Minibinder variants against a Hymenobacteraceae nucleoside diphosphate kinase regulator

This site on the nucleoside diphosphate kinase regulator from Hymenobacteraceae mixes aliphatic side chains, prolines and a tryptophan with backbone groups and small polar residues. A binder has to cover the greasy surface while replacing the hydrogen bonds that any buried polar groups would otherwise make with water.

Target sequence: MNTIYLTEKDYQRLLTLVQAQRHVNGTSSVEALGKELKRAKVVAPEEIPVDVITMNSTVRLKELKSKAEMIVTIVYPKEVDLPSRKISVLAPIGTAVLGCRVGDKIDWPLPQGTATYRVEELIYQPEAAGDFHL

Starting minibinder, 69 residues in four helices: SFRMLVIIYSPGLAEEGTRRMFVELVRRNYSREQIREGLEVLERLMPKVGPEMREALRELHEQVARLLQ

Structure prediction before any mutation:
Amino acid sequence: MNTIYLTEKDYQRLLTLVQAQRHVNGTSSVEALGKELKRAKVVAPEEIPVDVITMNSTVRLKELKSKAEMIVTIVYPKEVDLPSRKISVLAPIGTAVLGCRVGDKIDWPLPQGTATYRVEELIYQPEAAGDFHL
Amino acid sequence: SFRMLVIIYSPGLAEEGTRRMFVELVRRNYSREQIREGLEVLERLMPKVGPEMREALRELHEQVARLLQ
């Protein structure tokens, strides 16, 4: 289990979100995110490693067997926008990739069997780009 | 695409909360025609999966189909 890096702002927002969701939409993803937050290393935005998936990051994932690729941006629920590939951090993929690093592999239960995805590229990380207002 | 959305949500499809999130995204973002196409995707997947996932897909199919009513 890898330690995830978060800014103080995102740490607080995610804690609030998890607490609110447990009463309304309790899922294994919400509980998993809650556990990840207890282990989070909270740092200044400039101290986030450049290869770590953070909130509002855009990531390219590659399924190792089929070589199919998926590009998603992990956002807070109010900012979900399917046409622009903005997926909630509360969706299973969001909770699975948050805090992962480029090169990490994720076993992904598909309906027809488990696939393995690799974090192929971190296309955009707000902290690395200096976009600290996100 | 509907198929990509199934991939994104697949680990949690046995959970009602996850299905509610999926259905709400479909309701907000898909036309009636796209919903019908999505139902066909789910129907083609059901015979290819194990019993627990098949039941989850059946539940999801019913919830998505209700959007057309």

None of these binders has been made or tested, so all structures and binding effects are predictions. Each mutant is built on the running best and compared with it. Target residues are marked as such, and all others belong to the binder.

Mutant 1. The P11K variant's predicted grip on the target is tighter than the starting design's. In the loop after helix 1, proline touches target P92, W108 and P109, and lysine gives up only P92. Although S10, T18 and K48 lose some packing, new hydrogen bonds join S10 to target W108 and the I8 backbone to that of target I93. Removing the rigid ring may let helix 1 settle against these partners. P11K is carried forward.

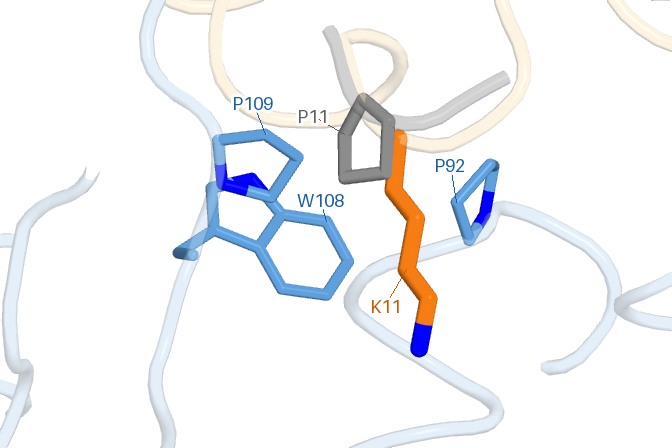
P11K beside target P92, W108 and P109, with the old side chain gray, the new one orange and target residues blue. Each close-up shows one of several predicted models, with close polar atoms joined by dashes; the discussion ignores those that don't recur across predictions.

Mutant 2. With Y9I and K11S in place, the binder is predicted to underperform the running best by far. Y9 in helix 1 normally lies against target A91 and P92, and K11 against target W108 and P109, but the mutant has no reliable placement. Both side chains shrink, so lost coverage is plausible, though neither change can be singled out.

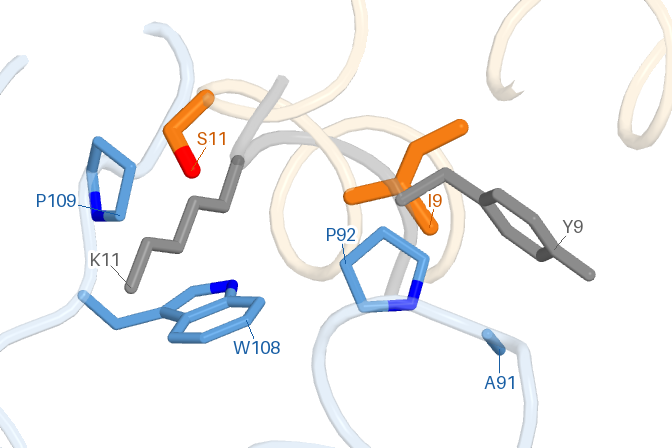
Y9I and K11S laid onto the earlier design's pose, with target A91, P92, W108 and P109.

Mutant 3. The computed effect of I7M on target engagement is a large reduction. I7, in helix 1, rests against target L110 while its backbone hydrogen-bonds to target W108. With methionine, no dependable binding mode emerges. Both residues are hydrophobic, which suggests that isoleucine's compact, branched shape matters.

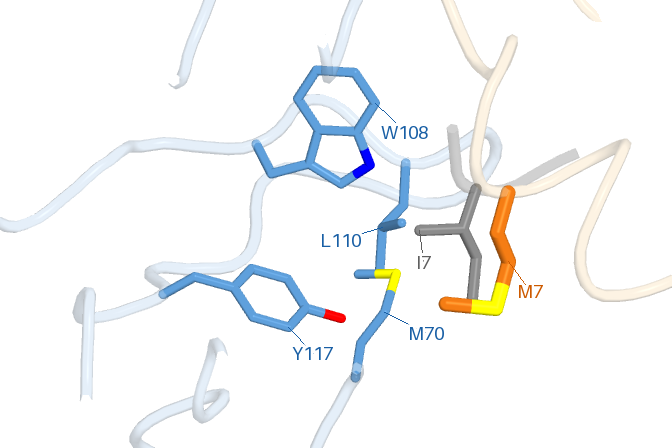
I7M with target M70, W108, L110 and Y117.

Mutant 4. If I8L and S10M are introduced into helix 1, binding is expected to weaken sharply. I8 meets target I87 and I93 and bonds to the latter's backbone, while S10 hydrogen-bonds to target W108 and the backbone of target P109. The mutant's position on the target is uncertain. Altered branching or the missing hydroxyl could be responsible, and this pair cannot distinguish them.

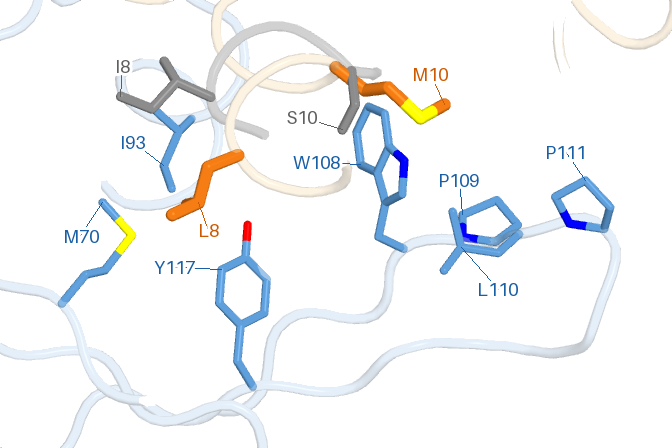
I8L and S10M with target M70, I93, W108, P109, L110, P111 and Y117.

Mutant 5. The modelled effect of Y30F on binding is favorable. Tyrosine, in the loop after helix 2, leans on target L82, whereas phenylalanine only grazes it, and L25 also eases away from that residue. Meanwhile V6 gains contact with target P111, and I7 with target M70. The local contacts do not explain the benefit, which may come from a small reseating of helix 1. Y30F is carried forward.

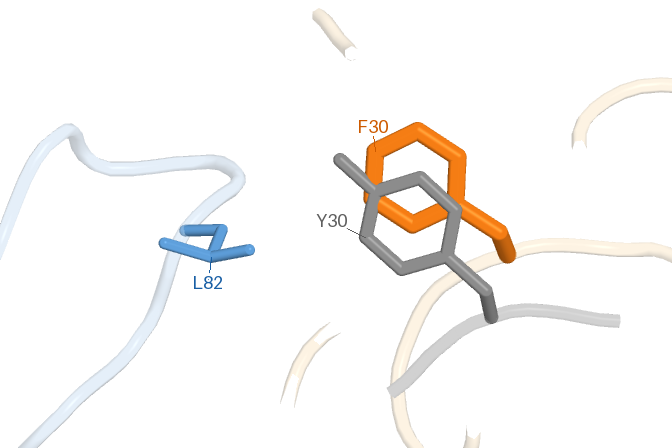
Y30F with target L82.

Mutant 6. The variant carrying I7R and S10A has a far looser predicted grip than the running best. Beforehand, I7 contacts target M70 and L110, and S10 bonds to target W108 and P109. Afterward, no trustworthy complex is found. Arginine brings charge to a nonpolar patch and alanine removes a hydrogen-bonding hydroxyl, either of which could be costly.

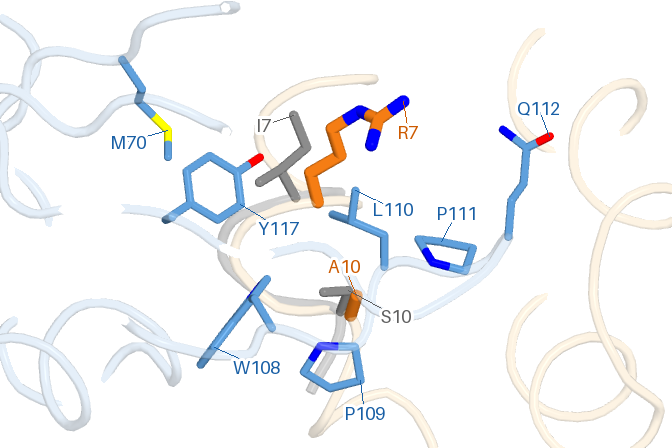
I7R and S10A laid onto the earlier design's pose, with target M70, W108 through Q112, and Y117.

Mutant 7. With M53F in place, the binder roughly matches the running best in predicted binding. Methionine in helix 4 touches target P111, and phenylalanine extends that contact to target P109 and L110. S10 also gains target L110, while V49 loses target Q112. The wider coverage brings no evident advantage, so M53 stays.

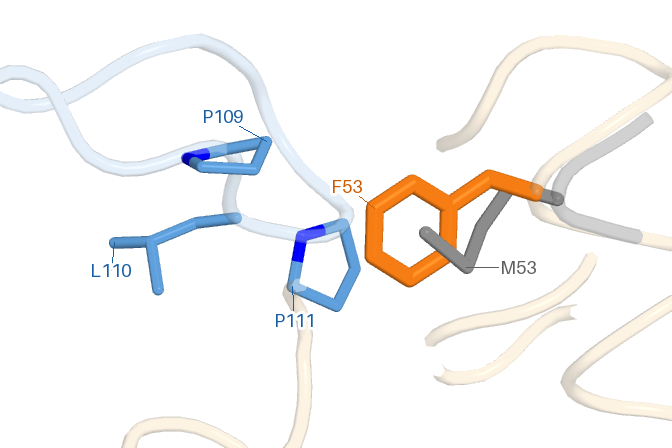
M53F with target P109, L110 and P111.

Mutant 8. S10M alone greatly reduces computed target engagement. Serine, at the end of helix 1, touches target P111 and hydrogen-bonds to target W108 and the backbone of target P109. The methionine mutant cannot be placed with confidence, probably because a long side chain without a hydroxyl neither fits this space nor satisfies its polar groups.

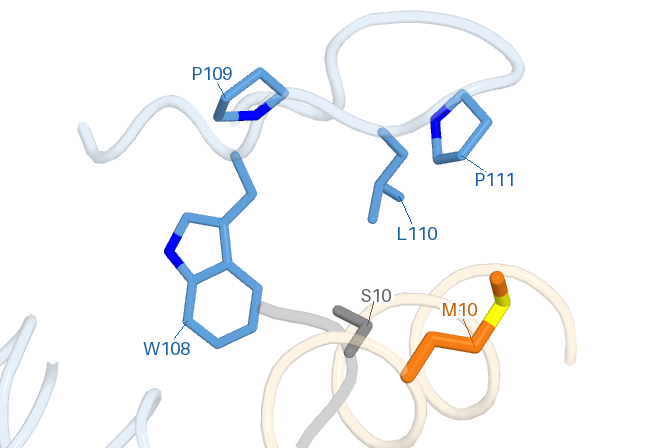
S10M with target W108, P109, L110 and P111.

Mutant 9. If R20Y is introduced, binding is expected to stay about the same. Arginine in helix 2 hydrogen-bonds to target N25, whereas tyrosine finds no lasting partner. That bond seems to contribute little, perhaps because water readily replaces it. R20 is retained.

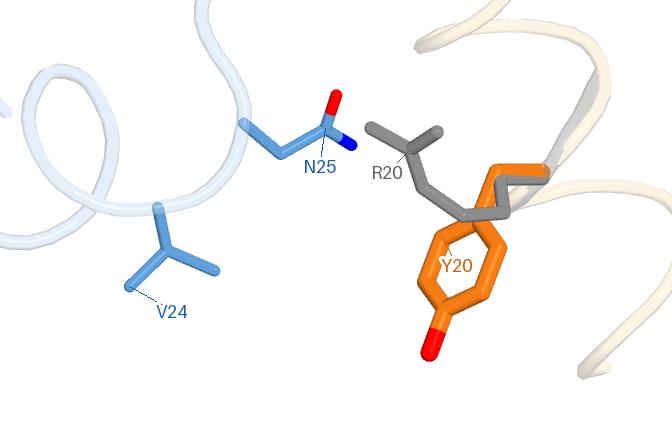
R20Y with target V24 and N25.

Mutant 10. The predicted effect of I8L alone is strongly detrimental. Isoleucine nestles against target I87 and I93 and shares a backbone hydrogen bond with the latter, but leucine yields no credible bound arrangement. Because the two are isomers, shape is the likely cause: moving the branch outward may spoil the close approach that the bond requires.

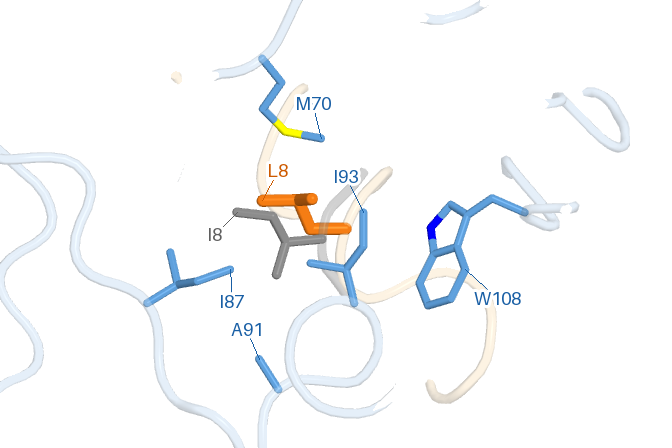
I8L laid onto the earlier design's pose, with target M70, I87, A91, I93 and W108.

Mutant 11. The variant with T18I and V49A has a far tighter modelled grip than before. T18 in helix 2 only brushes target T27 and P92, and isoleucine sits firmly against both. In the loop before helix 4, alanine keeps valine's contact with target P111 but releases target Q112. L45 also leaves target Q112, and L57 reaches target P111. Replacing a hydroxyl with more hydrocarbon plausibly fills a gap at position 18, but the credit belongs to the pair. Both changes are carried forward.

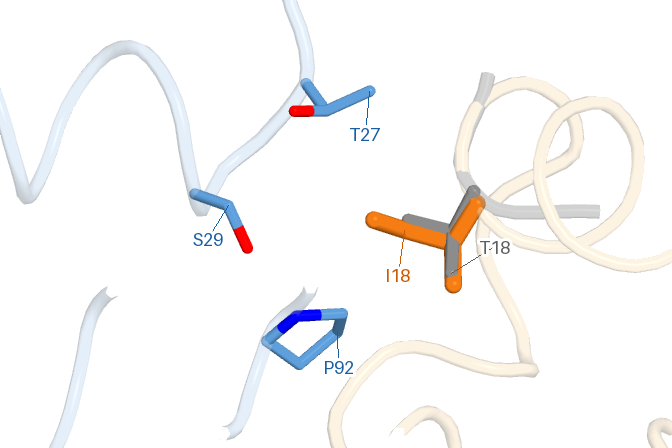
T18I with target T27, S29 and P92.

Mutant 12. With Y9F and I18L in place, the binder is predicted to underperform the running best. Position 9 still contacts target A91 and P92, and position 18 still contacts target T27 and P92. However, S10 loses its hydrogen bonds to target W108 and P109, while K11 leaves target W108 and gains a backbone bond to target P109. The disturbed serine may account for the decline, though which change disturbs it is unresolved.

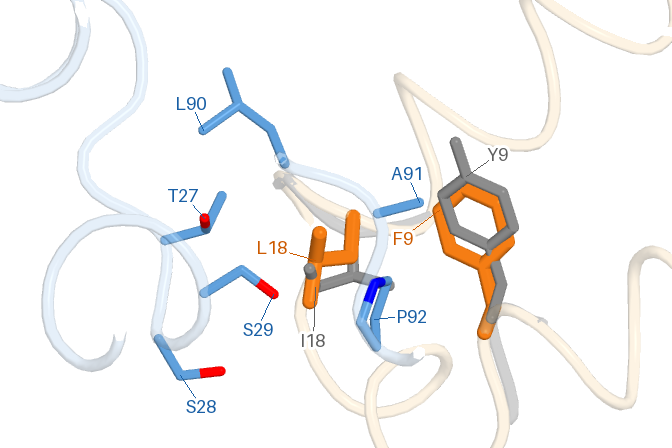
Y9F and I18L with target T27, S28, S29, L90, A91 and P92.

Mutant 13. L25M leaves computed target engagement comparable to the running best. Leucine in helix 2 scarcely reaches target V80 and L82. The longer methionine settles against both, and F30 closes on target L82. Extra nonpolar contact with this loop appears to add little, and L25 stays.

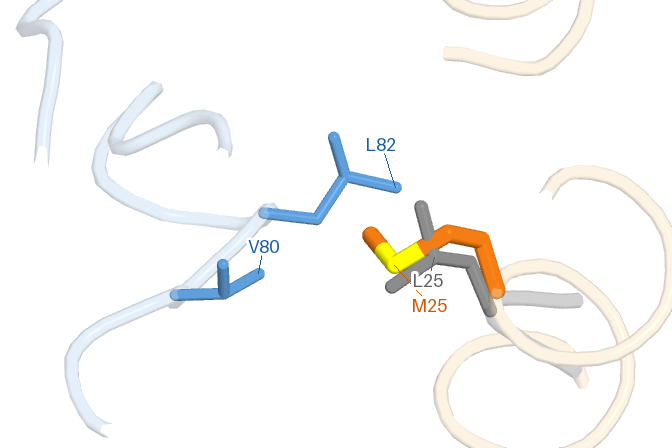
L25M with target V80 and L82.

Mutant 14. If L5V is introduced, predicted binding stays about the same. Either side chain reaches from helix 1 to target L82, and the mutant also brings F30 against that residue. A smaller aliphatic group seems sufficient here, but the running best keeps L5.

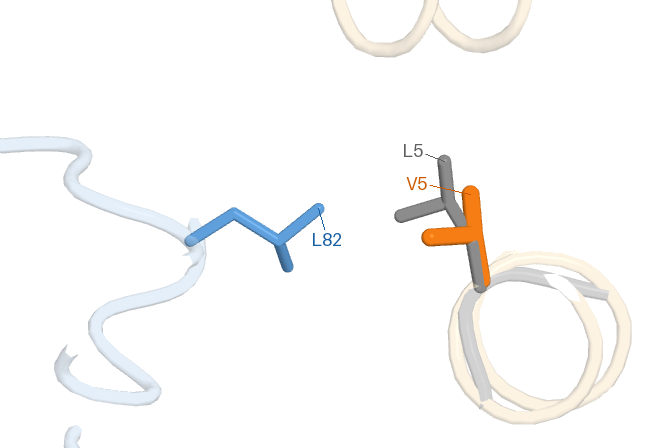
L5V with target L82.

Mutant 15. The modelled effect of G17N on binding is neutral. Glycine in helix 2 hydrogen-bonds through its backbone to target N25. Asparagine instead lies against that residue and bonds to the backbone of target G26, apparently an even exchange of polar interactions. G17 remains.

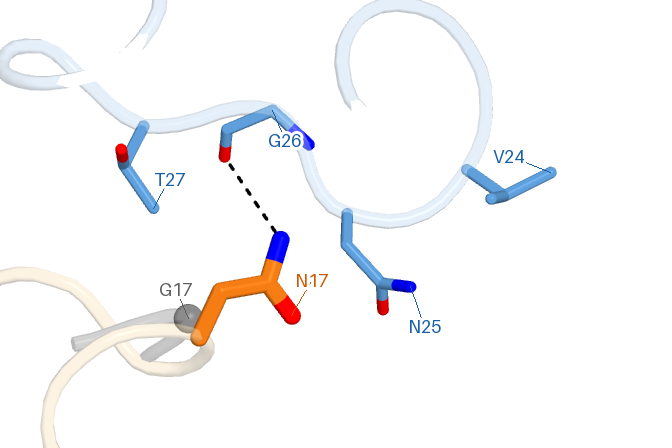
G17N with target V24, N25, G26 and T27.

Mutant 16. The G17L variant's predicted grip is much looser than before. Leucine touches target N25 and T27, but glycine's backbone bond disappears. In addition, I18 loses target P92, M21 loses target L90, and L45 loses target P111. Since asparagine is tolerated, the likely trouble is nonpolar bulk that pushes helix 2 away without supplying a replacement bond.

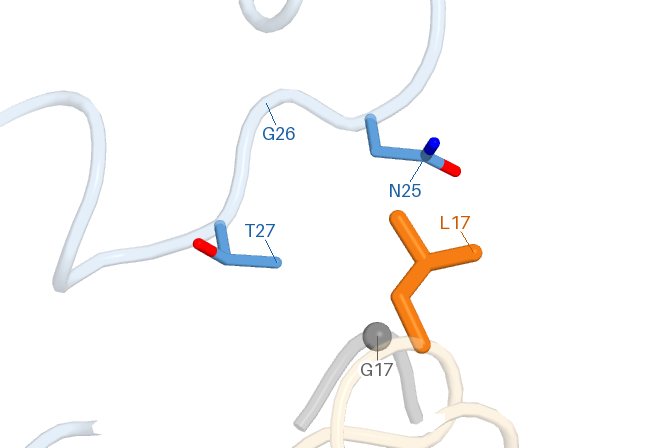
G17L with target N25, G26 and T27.

The overall best is mutant 11, which carries P11K, T18I, Y30F and V49A. It is predicted to bind far better than the starting design, and its interface is modelled with confidence.

Final sequence: SFRMLVIIYSKGLAEEGIRRMFVELVRRNFSREQIREGLEVLERLMPKAGPEMREALRELHEQVARLLQ

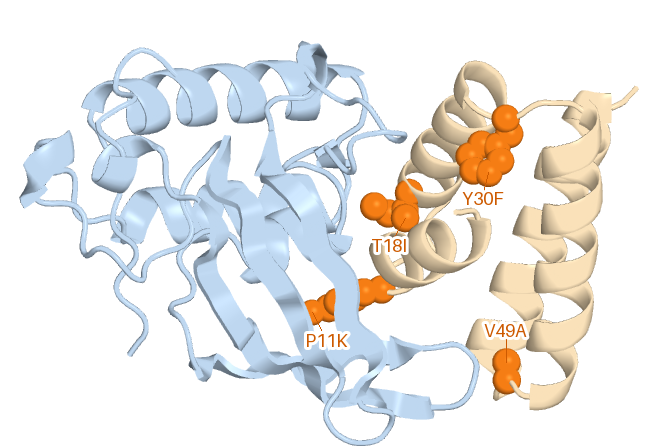
The whole final complex, with the target pale blue, the binder pale orange and side chains that differ from the start as orange spheres.

The predictions favor an interface carried by the end of helix 1. They call for isoleucine at position 7 against target M70, L110 and Y117, isoleucine at 8 against target I87 and I93, and a small hydrogen-bonding serine at 10 beside target W108 and P109. Lysine is preferred to proline at 11, and phenylalanine to tyrosine at 30. Isoleucine at 18 and alanine at 49 are favored together, and tyrosine at 9 is the prudent choice, although the evidence for all three comes from paired changes.

The same predictions argue against methionine at 7 or 10 and leucine at 8 or 17, with glycine or asparagine suiting position 17. Arginine at 7 combined with alanine at 10 is also disfavored. Positions 5, 20, 25 and 53 accept the substitutions tried without clear gain. Overall, modelled binding to this target seems to depend more on close fit and intact hydrogen bonds around helix 1 than on added hydrophobic contact at the margins.